# Substitutions in a nanobody against ribosome-binding factor A

The target is ribosome-binding factor A from Prochlorococcus marinus.

Target sequence: MPNNFRLAKVSSLLKKEITLILQNDLENDLIRDYFVNISKIDLSGDLQHCKIYITSTAKETVRKEIVANLNTAKSFIRNNLGKRIEMRRVPEIIFKEDIVLDKGLSVLKLLDELKNKHQDKNYEDKDANS

Starting nanobody, numbered sequentially along the chain: EVQLVESGGGVVQPGGSLRLSCAASGFTLSDYTLYWYRQAAGIERELIASITTSGSKMYVKSVKGRFTISRDNSENTMYLQMNSLRAEDTGLYYCAKSLHPGGEVTEDAGDDNFYWGQGTLVTVSS

In silico complex, binder last:
């Protein structure tokens, strides 16, 4: 707990700067087409390892492709990060799916589909008793 | 046997163009994500472009608008069209493929998870 404020401050900086690198230093069809965003950063206490969780509009197979694609660029991203921030050592980075957020969005989509399906069935229940 | 063979490198003046080829054998090229990397003397290899199985492309900013990655599935060959070449584009150019087909990758999907070609040299000098 003693370094939580410092971790939060550095994590916020990393999230901001990595977002800018993804937007400005790469031209990436997957980021554009699937609205890829960083949902959270998990920075280790020693500031050497950074997990970057992403969300998108993509389905499961494409989500795995997006994560793999971003990870092939991790050395490029880390080098550009070193140019943008004044840290003694830039952390190693890895991209991951944000499974918890994606599951929450799936539940909301299911509820919306059930709402639409319920509306479509109003005319079919008139003569159910026979 | 899996092989990736780069060709098309050479010496060119600034502003010139080259087309690199990466011929694949022993596997179906369209089943994998494909990459172009380059390495200048004394530095680590850097990613410059990639193309996914679905045809989605990625370029780093330094080559954006000048380089075009493509593939020809009937020839089992990937290409890199390089236009408006600059001195800083000088280096050894490698093609690479992901180790696993489709979107299946490990969390450590770095350079160690690829099959690499031997490289083709591009020199941009006046």
């Amino acid at each position: 707990m003693p370094n939580n404020f410092r971790l939060a401050k550095v994590s916020s900086l990393l999230k901001k700067e990595i977002t800018l690198i993804l937007q400005n230093d790469l031209e990436n069809d997957l980021i554009r087409d699937y609205f890829v965003n960083i949902s959270k950063i998990d920075l280790s206490g020693d500031l050497q390892h950074c997990k970057i969780y992403i969300t998108s509009t993509a389905k499961e197979t494409v989500r795995k492709e997006i994560v793999a694609n971003l990870n092939t660029a991790k050395s490029f991203i880390r080098n550009n990060l070193g140019k943008r921030i004044e840290m003694r050592r830039v952390p190693e980075i890895i991209f991951k799916e944000d499974i918890v957020l994606d599951k929450g969005l799936s539940v909301l989509k299911l509820l919306d589909e059930l709402k639409n399906k319920h509306q479509d069935k109003n005319y079919e229940d008139k003569d159910a008793n026979s | 046997e899996v092989q990736l063979v780069e060709s098309g490198g050479g010496v060119v003046q600034p502003g010139g163009s080259l087309r690199l080829s990466c011929a694949a054998s022993g596997f179906t090229l369209s089943d994998y994500t494909l990459y172009w990397y380059r390495q200048a003397a004394g530095i680590e290899r850097e990613l410059i472009a990639s193309i996914t199985t679905s045809g989605s492309k990625m370029y780093v900013k330094s080559v954006k608008g000048r380089f075009t990655i493509s593939r020809d599935n009937s020839e089992n060959t990937m290409y890199l069209q390089m236009n408006s070449l600059r001195a800083e584009d000088t280096g050894l150019y490698y093609c690479a493929k992901s180790l696993h087909p489709g979107g299946e990758v490990t969390e450590d999907a770095g350079d160690d998870n690829f099959y690499w070609g031997q490289g083709t040299l591009v020199t941009v000098s006046s």

Every structure described here, and every gain, loss or tie, is a computational estimate rather than a measurement.

## 1. Position 53 in CDR2

Changing binder threonine 53 to asparagine leaves predicted binding about the same. Both small polar side chains only graze the target's Glu65, so the amide adds no contact of its own. The starting nanobody remains the reference, the design on which the next substitution is made and judged.

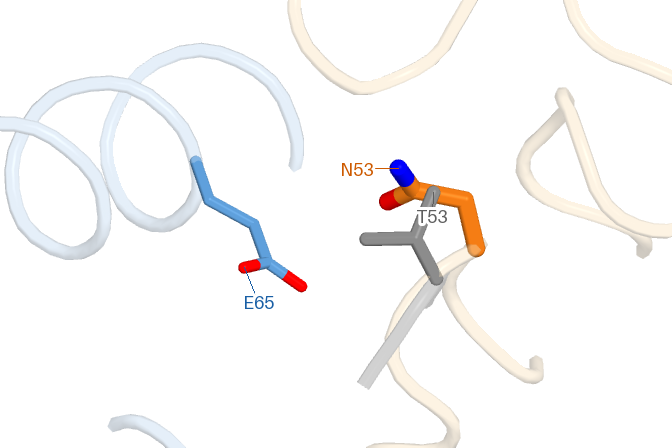
Threonine 53 to asparagine beside target Glu65, with the old side chain gray, the new one orange and the target blue. Each close-up shows one of several predicted models, with close polar atoms joined by dashes; the text follows the consensus of the predictions, so the two can differ.

## 2. Positions 56 in CDR2 and 108 in CDR3

Serine 56 to arginine, together with aspartate 108 to phenylalanine, probably comes out behind in the prediction. Arg56 keeps serine's contact with target Leu30, adding a salt bridge to Asp33 and a hydrogen bond to Tyr34. Where Asp108 only brushed target Ile94, Phe108 lies against His49 through Lys51 and Glu92 through Ile94. These richer contacts do not explain the likely loss, and neither substitution is kept.

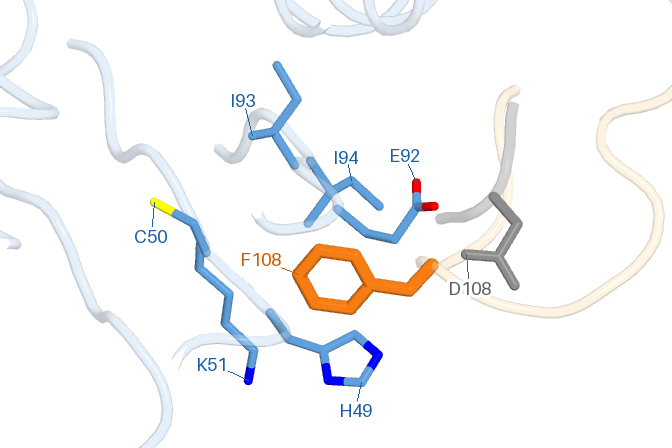
Aspartate 108 to phenylalanine, with target His49 through Lys51 and Glu92 through Ile94.

## 3. Positions 111 and 114 in CDR3

Aspartate 111 to glutamate plus phenylalanine 114 to leucine gives a slight predicted gain. Asp111 had no stable partner, whereas Glu111 hydrogen bonds to target Ser75, plausibly because its extra methylene extends the carboxylate's reach. Leu114 gives up the ring's contact with target Thr72. Neither substitution can be credited alone, and both carry forward in the new reference.

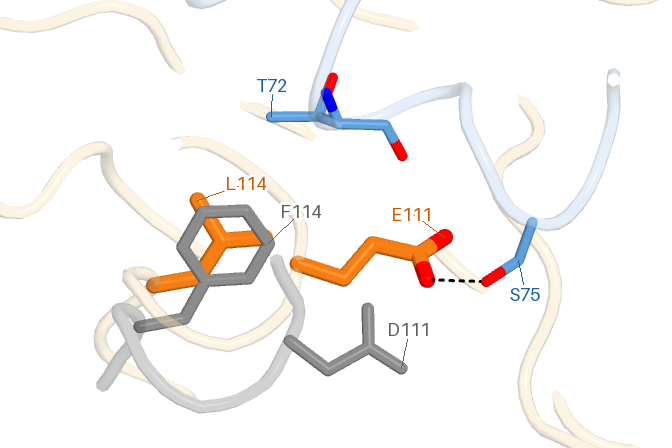
Aspartate 111 to glutamate and phenylalanine 114 to leucine, with target Thr72 and Ser75.

## 4. Position 107 in CDR3

Glutamate 107 to glutamine is about neutral in the prediction and is not adopted. Removing the charge ends the salt bridge to target Lys96, and Gln107 rests against target Ile94 instead. Either that salt bridge contributes little, or the new contacts compensate for it.

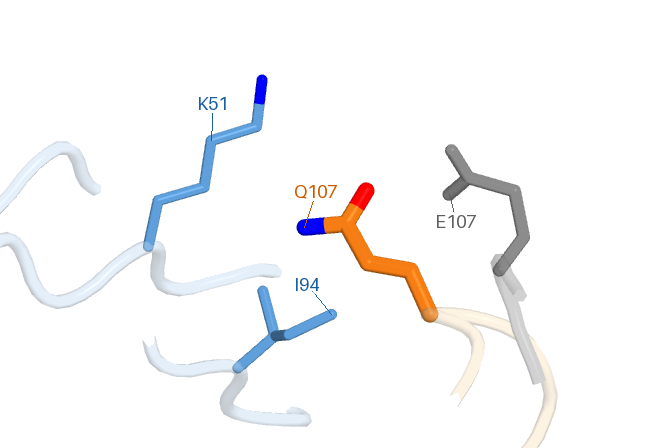
Glutamate 107 to glutamine, with target Lys51 and Ile94.

## 5. Position 56 in CDR2

Serine 56 to tryptophan is expected to reduce affinity. The indole retains the contact with target Leu30 and reaches Tyr34, but binder Thr52 stops packing against target Glu65, and binder Glu107 loses its salt bridge. A bulky residue here may disturb how the neighboring part of CDR2 sits, which would also fit the arginine in design 2. Serine stays.

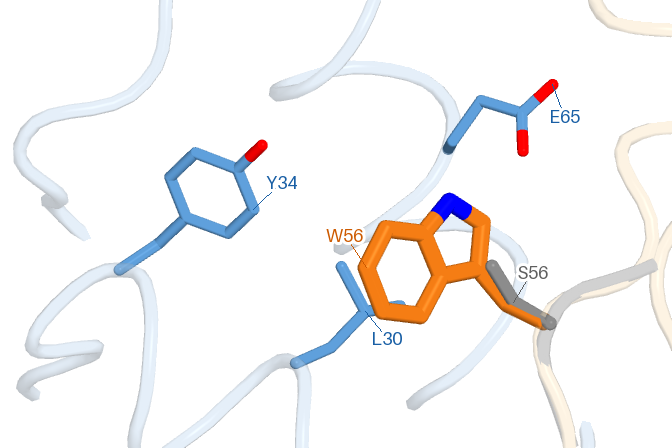
Serine 56 to tryptophan, with target Leu30, Tyr34 and Glu65.

## 6. Position 109 in CDR3

With alanine 109 to proline, the design comes out roughly level in the prediction. Alanine skimmed target Asn71 and Lys74, while the proline ring meets His49, Glu92 and Ile94. Binder Glu111 also gains a salt bridge to target Arg78. The loop seems able to find different partners without net benefit, and the reference is unchanged.

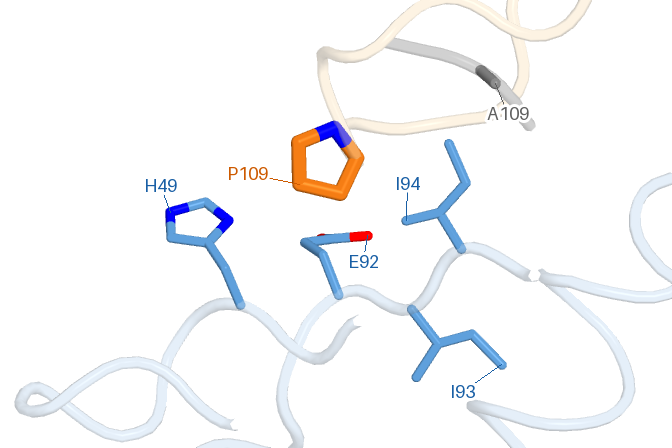
Alanine 109 to proline, with target His49, Glu92, Ile93 and Ile94.

## 7. Position 57 in CDR2

Lysine 57 to tyrosine is predicted to diminish binding, so lysine is retained. Both residues hydrogen bond to target Asp29 through their backbone, leaving no local contact change to explain the result. One possibility is that lysine's positive charge suits this acidic stretch of the target even without a direct salt bridge.

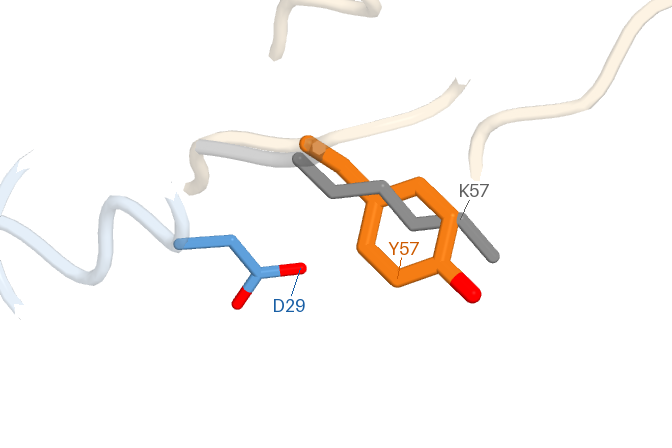
Lysine 57 to tyrosine, with target Asp29.

## 8. Position 111 in CDR3

A slight predicted loss follows from changing glutamate 111 to proline. The hydrogen bond to target Ser75 disappears, and proline finds no lasting partner. The binder also shifts, separating its Tyr35 from target Thr72 and its Thr52 from target Glu65, although its Ser54 and Ser56 pick up contacts. The cost could reflect either the missing bond or proline's restricted backbone. Glu111 stays.

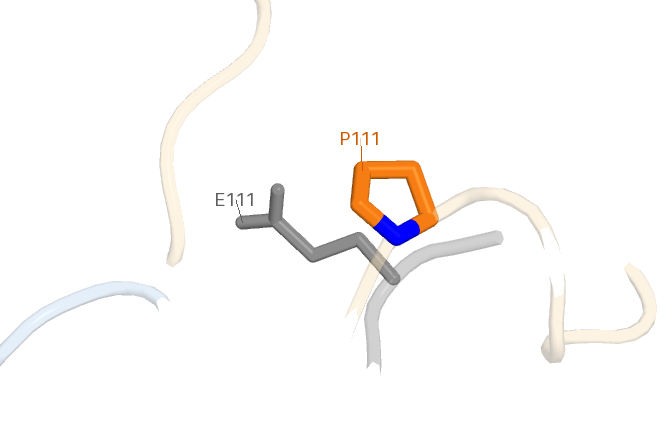
Glutamate 111 to proline, with no target residue near enough to draw.

## 9. Positions 103 and 110 in CDR3

Combining glycine 103 to arginine with glycine 110 to aspartate makes little predicted difference. Arg103 loses glycine's backbone hydrogen bond to target Glu65 and forms nothing stable in return. Gly110 only grazed target Asn71 and Thr72, while Asp110 forms a salt bridge with Lys74. The effects may cancel, and the pair is left behind.

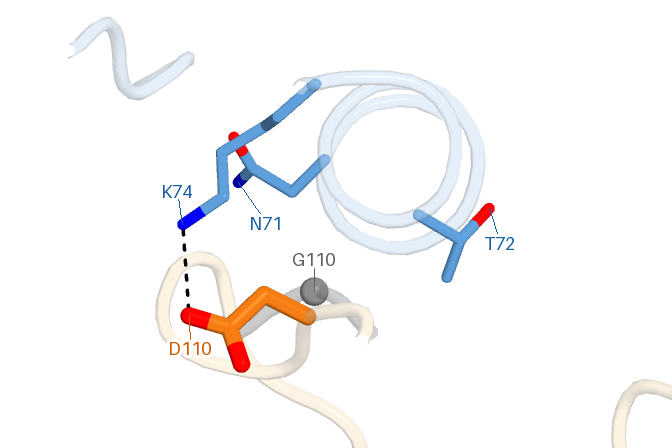
Glycine 110 to aspartate, with target Asn71, Thr72 and Lys74.

## 10. Position 110 in CDR3

Glycine 110 to histidine leaves the nanobody about as likely to bind, by the model. Glycine's faint contact with target Asn71 and Thr72 gives way to no persistent contact at all. The position apparently has room for a ring but no use for this one, so the reference stands.

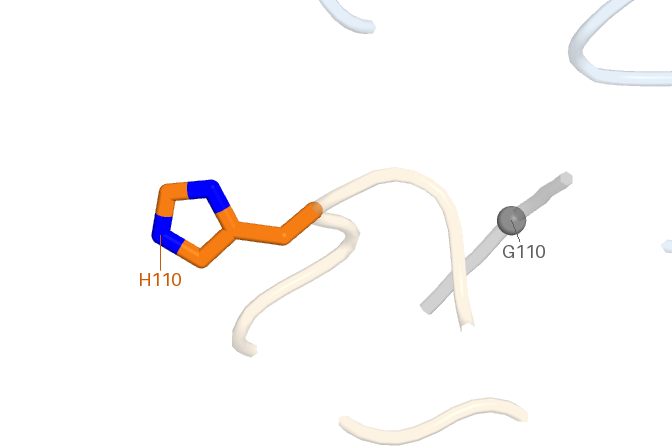
Glycine 110 to histidine, with no target residue within drawing range.

## 11. Positions 103 and 110 in CDR3

Glycine 103 to histidine with glycine 110 to leucine comes out behind in the prediction. His103 lies against target Glu65 and Ala68 but lacks glycine's backbone bond to Glu65. Leu110 replaces glancing contacts with a backbone hydrogen bond to target Lys74 and packing against Ile94. Binder Thr52 also loses its packing on target Glu65.

Disruption around Glu65 may matter, but design 9 loses the same backbone bond without a net penalty, so that bond alone is an incomplete explanation. Both substitutions are dropped.

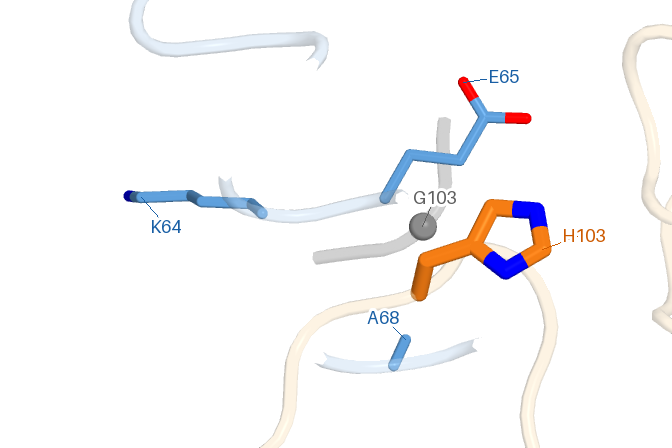
Glycine 103 to histidine, with target Lys64, Glu65 and Ala68.

## 12. Position 105 in CDR3

Expected affinity hardly moves with valine 105 to glutamate. The longer side chain keeps valine's contact with target Val67 and extends to Lys64, but forms no salt bridge despite the opposite charges. Proximity to a lysine seems insufficient here, and valine remains.

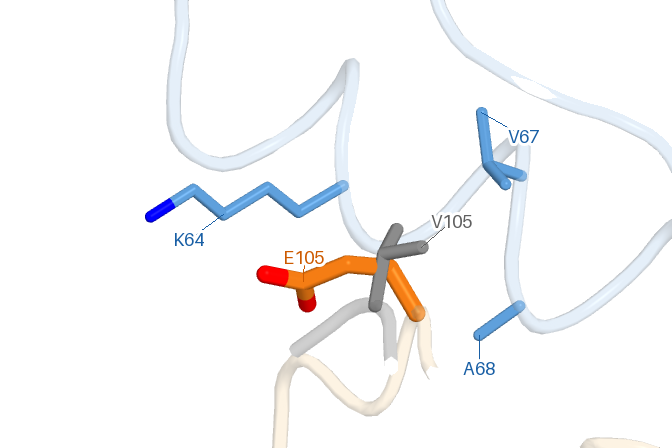
Valine 105 to glutamate, with target Lys64, Val67 and Ala68.

## 13. Position 56 in CDR2

Serine 56 to glycine makes the design less likely to bind, by the model. Serine packed against target Leu30, whereas glycine only skims Leu30, Glu65 and Asn69. Salt bridges to target Glu27 and Lys96 also disappear elsewhere. Alongside the tryptophan and arginine designs, this suggests a narrow size preference: enough side chain to meet Leu30, with little extra bulk. Serine is kept.

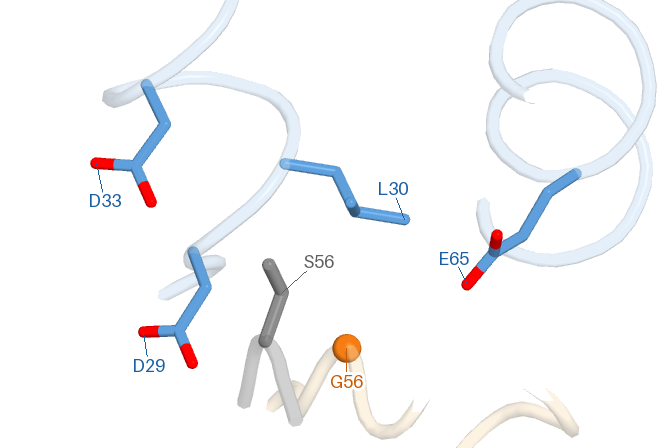
Serine 56 to glycine, with target Asp29, Leu30, Asp33 and Glu65.

## 14. Position 109 in CDR3

Alanine 109 to glutamate roughly ties with the reference in the prediction and is not carried forward. In place of light contact with target Asn71 and Lys74, Glu109 hydrogen bonds to Lys74 through its backbone, leaving the carboxylate without a target partner. As with proline, side-chain identity seems to matter little here.

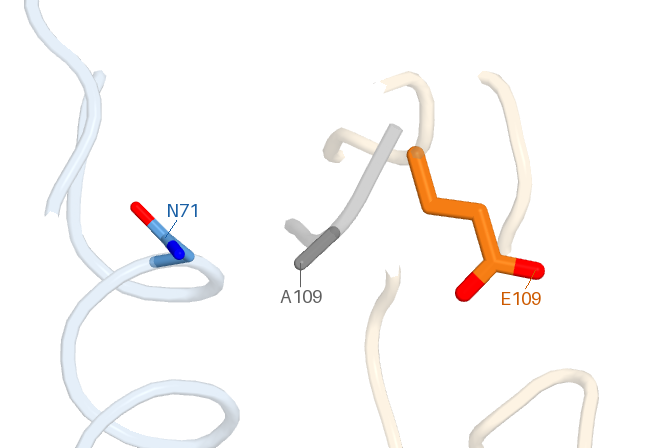
Alanine 109 to glutamate, with target Asn71.

## 15. Position 102 in CDR3

Glycine 102 to alanine is predicted to boost binding. Neither residue touches the target consistently in this comparison, and binder Lys64 even loses its salt bridge to target Glu27, so the contacts do not explain the gain. Alanine allows fewer backbone conformations than glycine and may help hold CDR3 in a suitable shape. This design becomes the reference, adding Ala102 to Glu111 and Leu114.

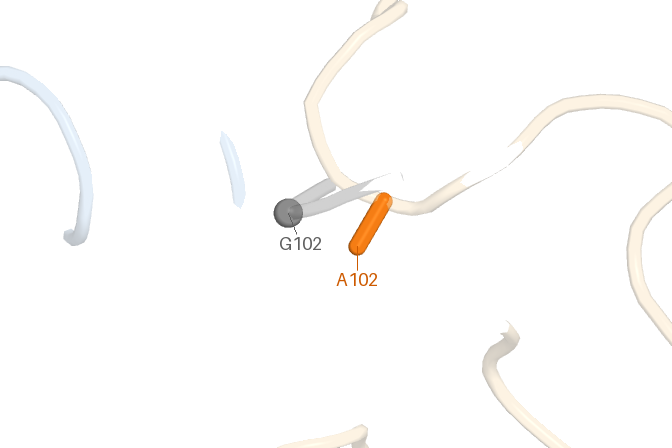
Glycine 102 to alanine, with no target residue close enough to show.

## 16. Position 52 in CDR2

Threonine 52 to tyrosine is expected to enhance affinity slightly. Threonine packed against and hydrogen bonded to target Glu65. Tyrosine spreads across target Asn28, Leu30, Glu65, Ile66 and Asn69, hydrogen bonding to Asn28 and Asn69. Its chemistry seems to suit this mixed patch, offering a ring to the aliphatic residues and a hydroxyl to the amides.

Binder Thr53 takes over hydrogen bonding to target Glu65, and binder Tyr35 gains a bond to target Thr72. Some packing by binder Met58 and Tyr59 is lost, perhaps limiting the benefit. Tyr52 joins the reference.

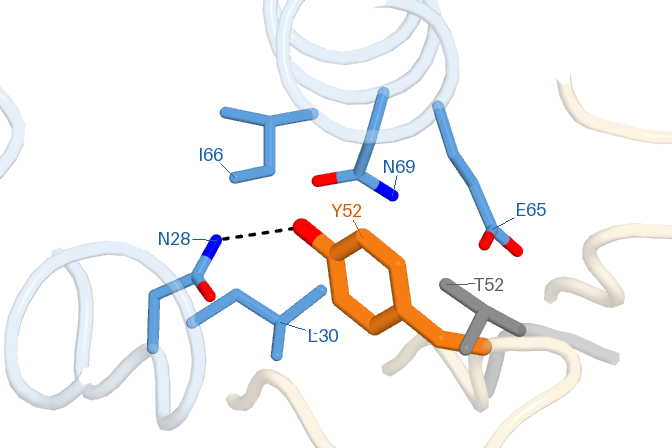
Threonine 52 to tyrosine, with target Asn28, Leu30, Glu65, Ile66 and Asn69.

## 17. Position 100 in CDR3

Histidine 100 to valine brings a predicted loss. Neither side chain has a stable target partner, but binder Thr106 loses its packing against target Lys64 and Val67, as does binder Tyr52 against target Asn28. Histidine may support the loop's shape from within the nanobody, and it is retained.

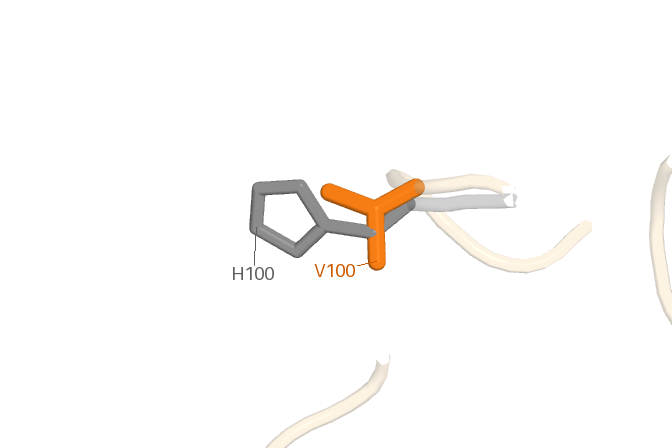
Histidine 100 to valine, with no target residue near enough to appear.

## 18. Position 58 in CDR2

Methionine 58 to tyrosine comes out far behind in the prediction. Met58 nestles against target Leu26 and Asn28. With tyrosine, the nanobody cannot be placed reliably on the target, so there are no new contacts to interpret. A flexible, unbranched side chain plausibly fits where a rigid ring with a polar tip cannot. Methionine stays.

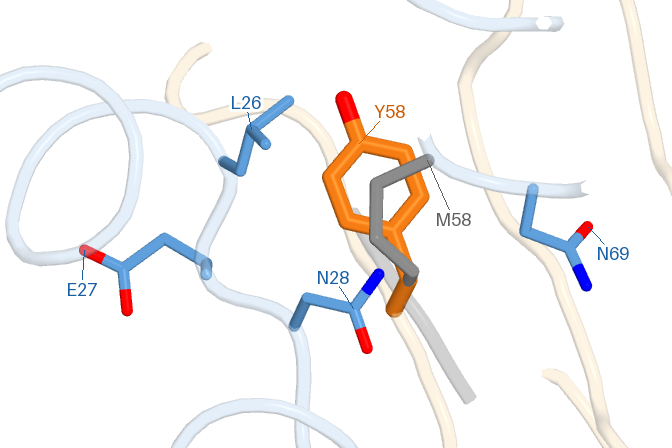
Methionine 58 to tyrosine, with target Leu26, Glu27, Asn28 and Asn69.

## 19. Position 33 in CDR1

Changing threonine 33 to histidine is predicted to diminish binding. Threonine's hydrogen bond to target Glu65 is replaced by packing against Glu65 and Asn69. Nearby, binder Tyr35 switches its hydrogen bond from target Thr72 to Asn69, and binder Tyr52 loses hold of target Asn28. Despite new bonds elsewhere, the larger ring appears to unsettle a well-matched polar network, and it is not adopted.

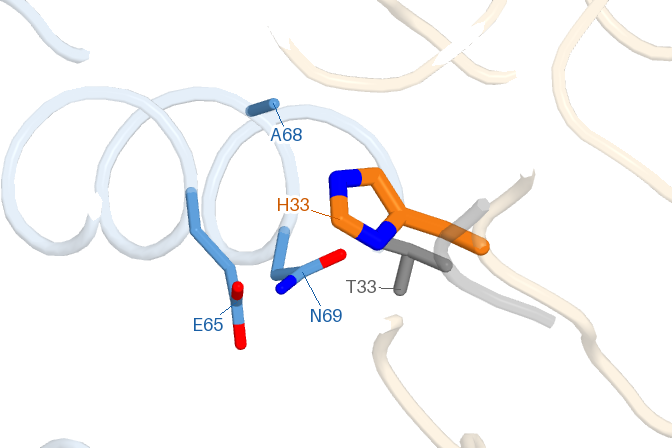
Threonine 33 to histidine, with target Glu65, Ala68 and Asn69.

## The final design and what the target wants

Design 16 is the best overall, combining threonine 52 to tyrosine, glycine 102 to alanine, aspartate 111 to glutamate and phenylalanine 114 to leucine. It comes out far ahead of the starting nanobody in the prediction, with a confidently modelled interface. In this complex, binder Ala102 and Leu114 do touch the target, at Glu65 and Thr72 respectively.

Final sequence: EVQLVESGGGVVQPGGSLRLSCAASGFTLSDYTLYWYRQAAGIERELIASIYTSGSKMYVKSVKGRFTISRDNSENTMYLQMNSLRAEDTGLYYCAKSLHPAGEVTEDAGEDNLYWGQGTLVTVSS

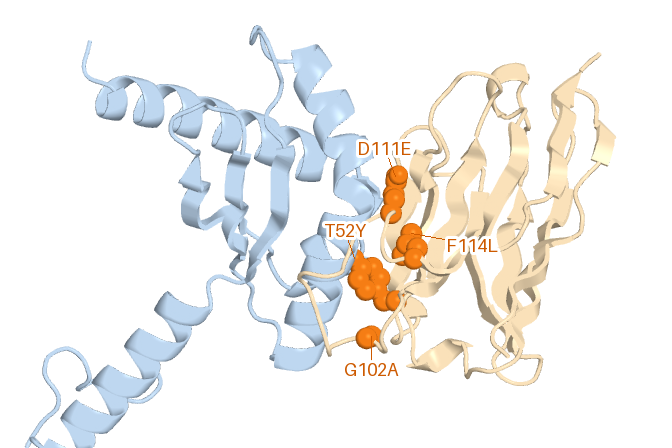
The whole final complex, with the target pale blue, the binder pale orange and the side chains that differ from the start as orange spheres.

The predictions favor an interface built around CDR2 and the adjoining framework. Binder Lys57, Tyr59 and Lys61 pair backbone to backbone with target Asp29, Glu27 and Asp25, while binder Leu47 and Val60 cover target Ala73 and Phe76. Within CDR2, the preferred side chains are a small serine at 56, lysine over tyrosine at 57, a flexible methionine at 58 and, by a slight margin, a tyrosine at 52 that both packs and hydrogen bonds. Small hydroxyl residues at 33, 50 and 53 serve target Glu65 and Asn69, with binder Tyr35 on target Thr72.

In CDR3, the predictions favor histidine at 100, alanine at 102 and, modestly, glutamate at 111 paired with leucine at 114. Positions 105, 107, 109 and 110 tolerate the single substitutions tried without improving. The computed results argue most strongly against tyrosine at 58, and also against the rings tried at 33, 56 and 57, glycine at 56, valine at 100, histidine at 103 combined with leucine at 110 and, mildly, proline at 111. Extra contacts alone are a poor guide to predicted affinity, particularly when they displace existing ones around target Asn28 and Glu65.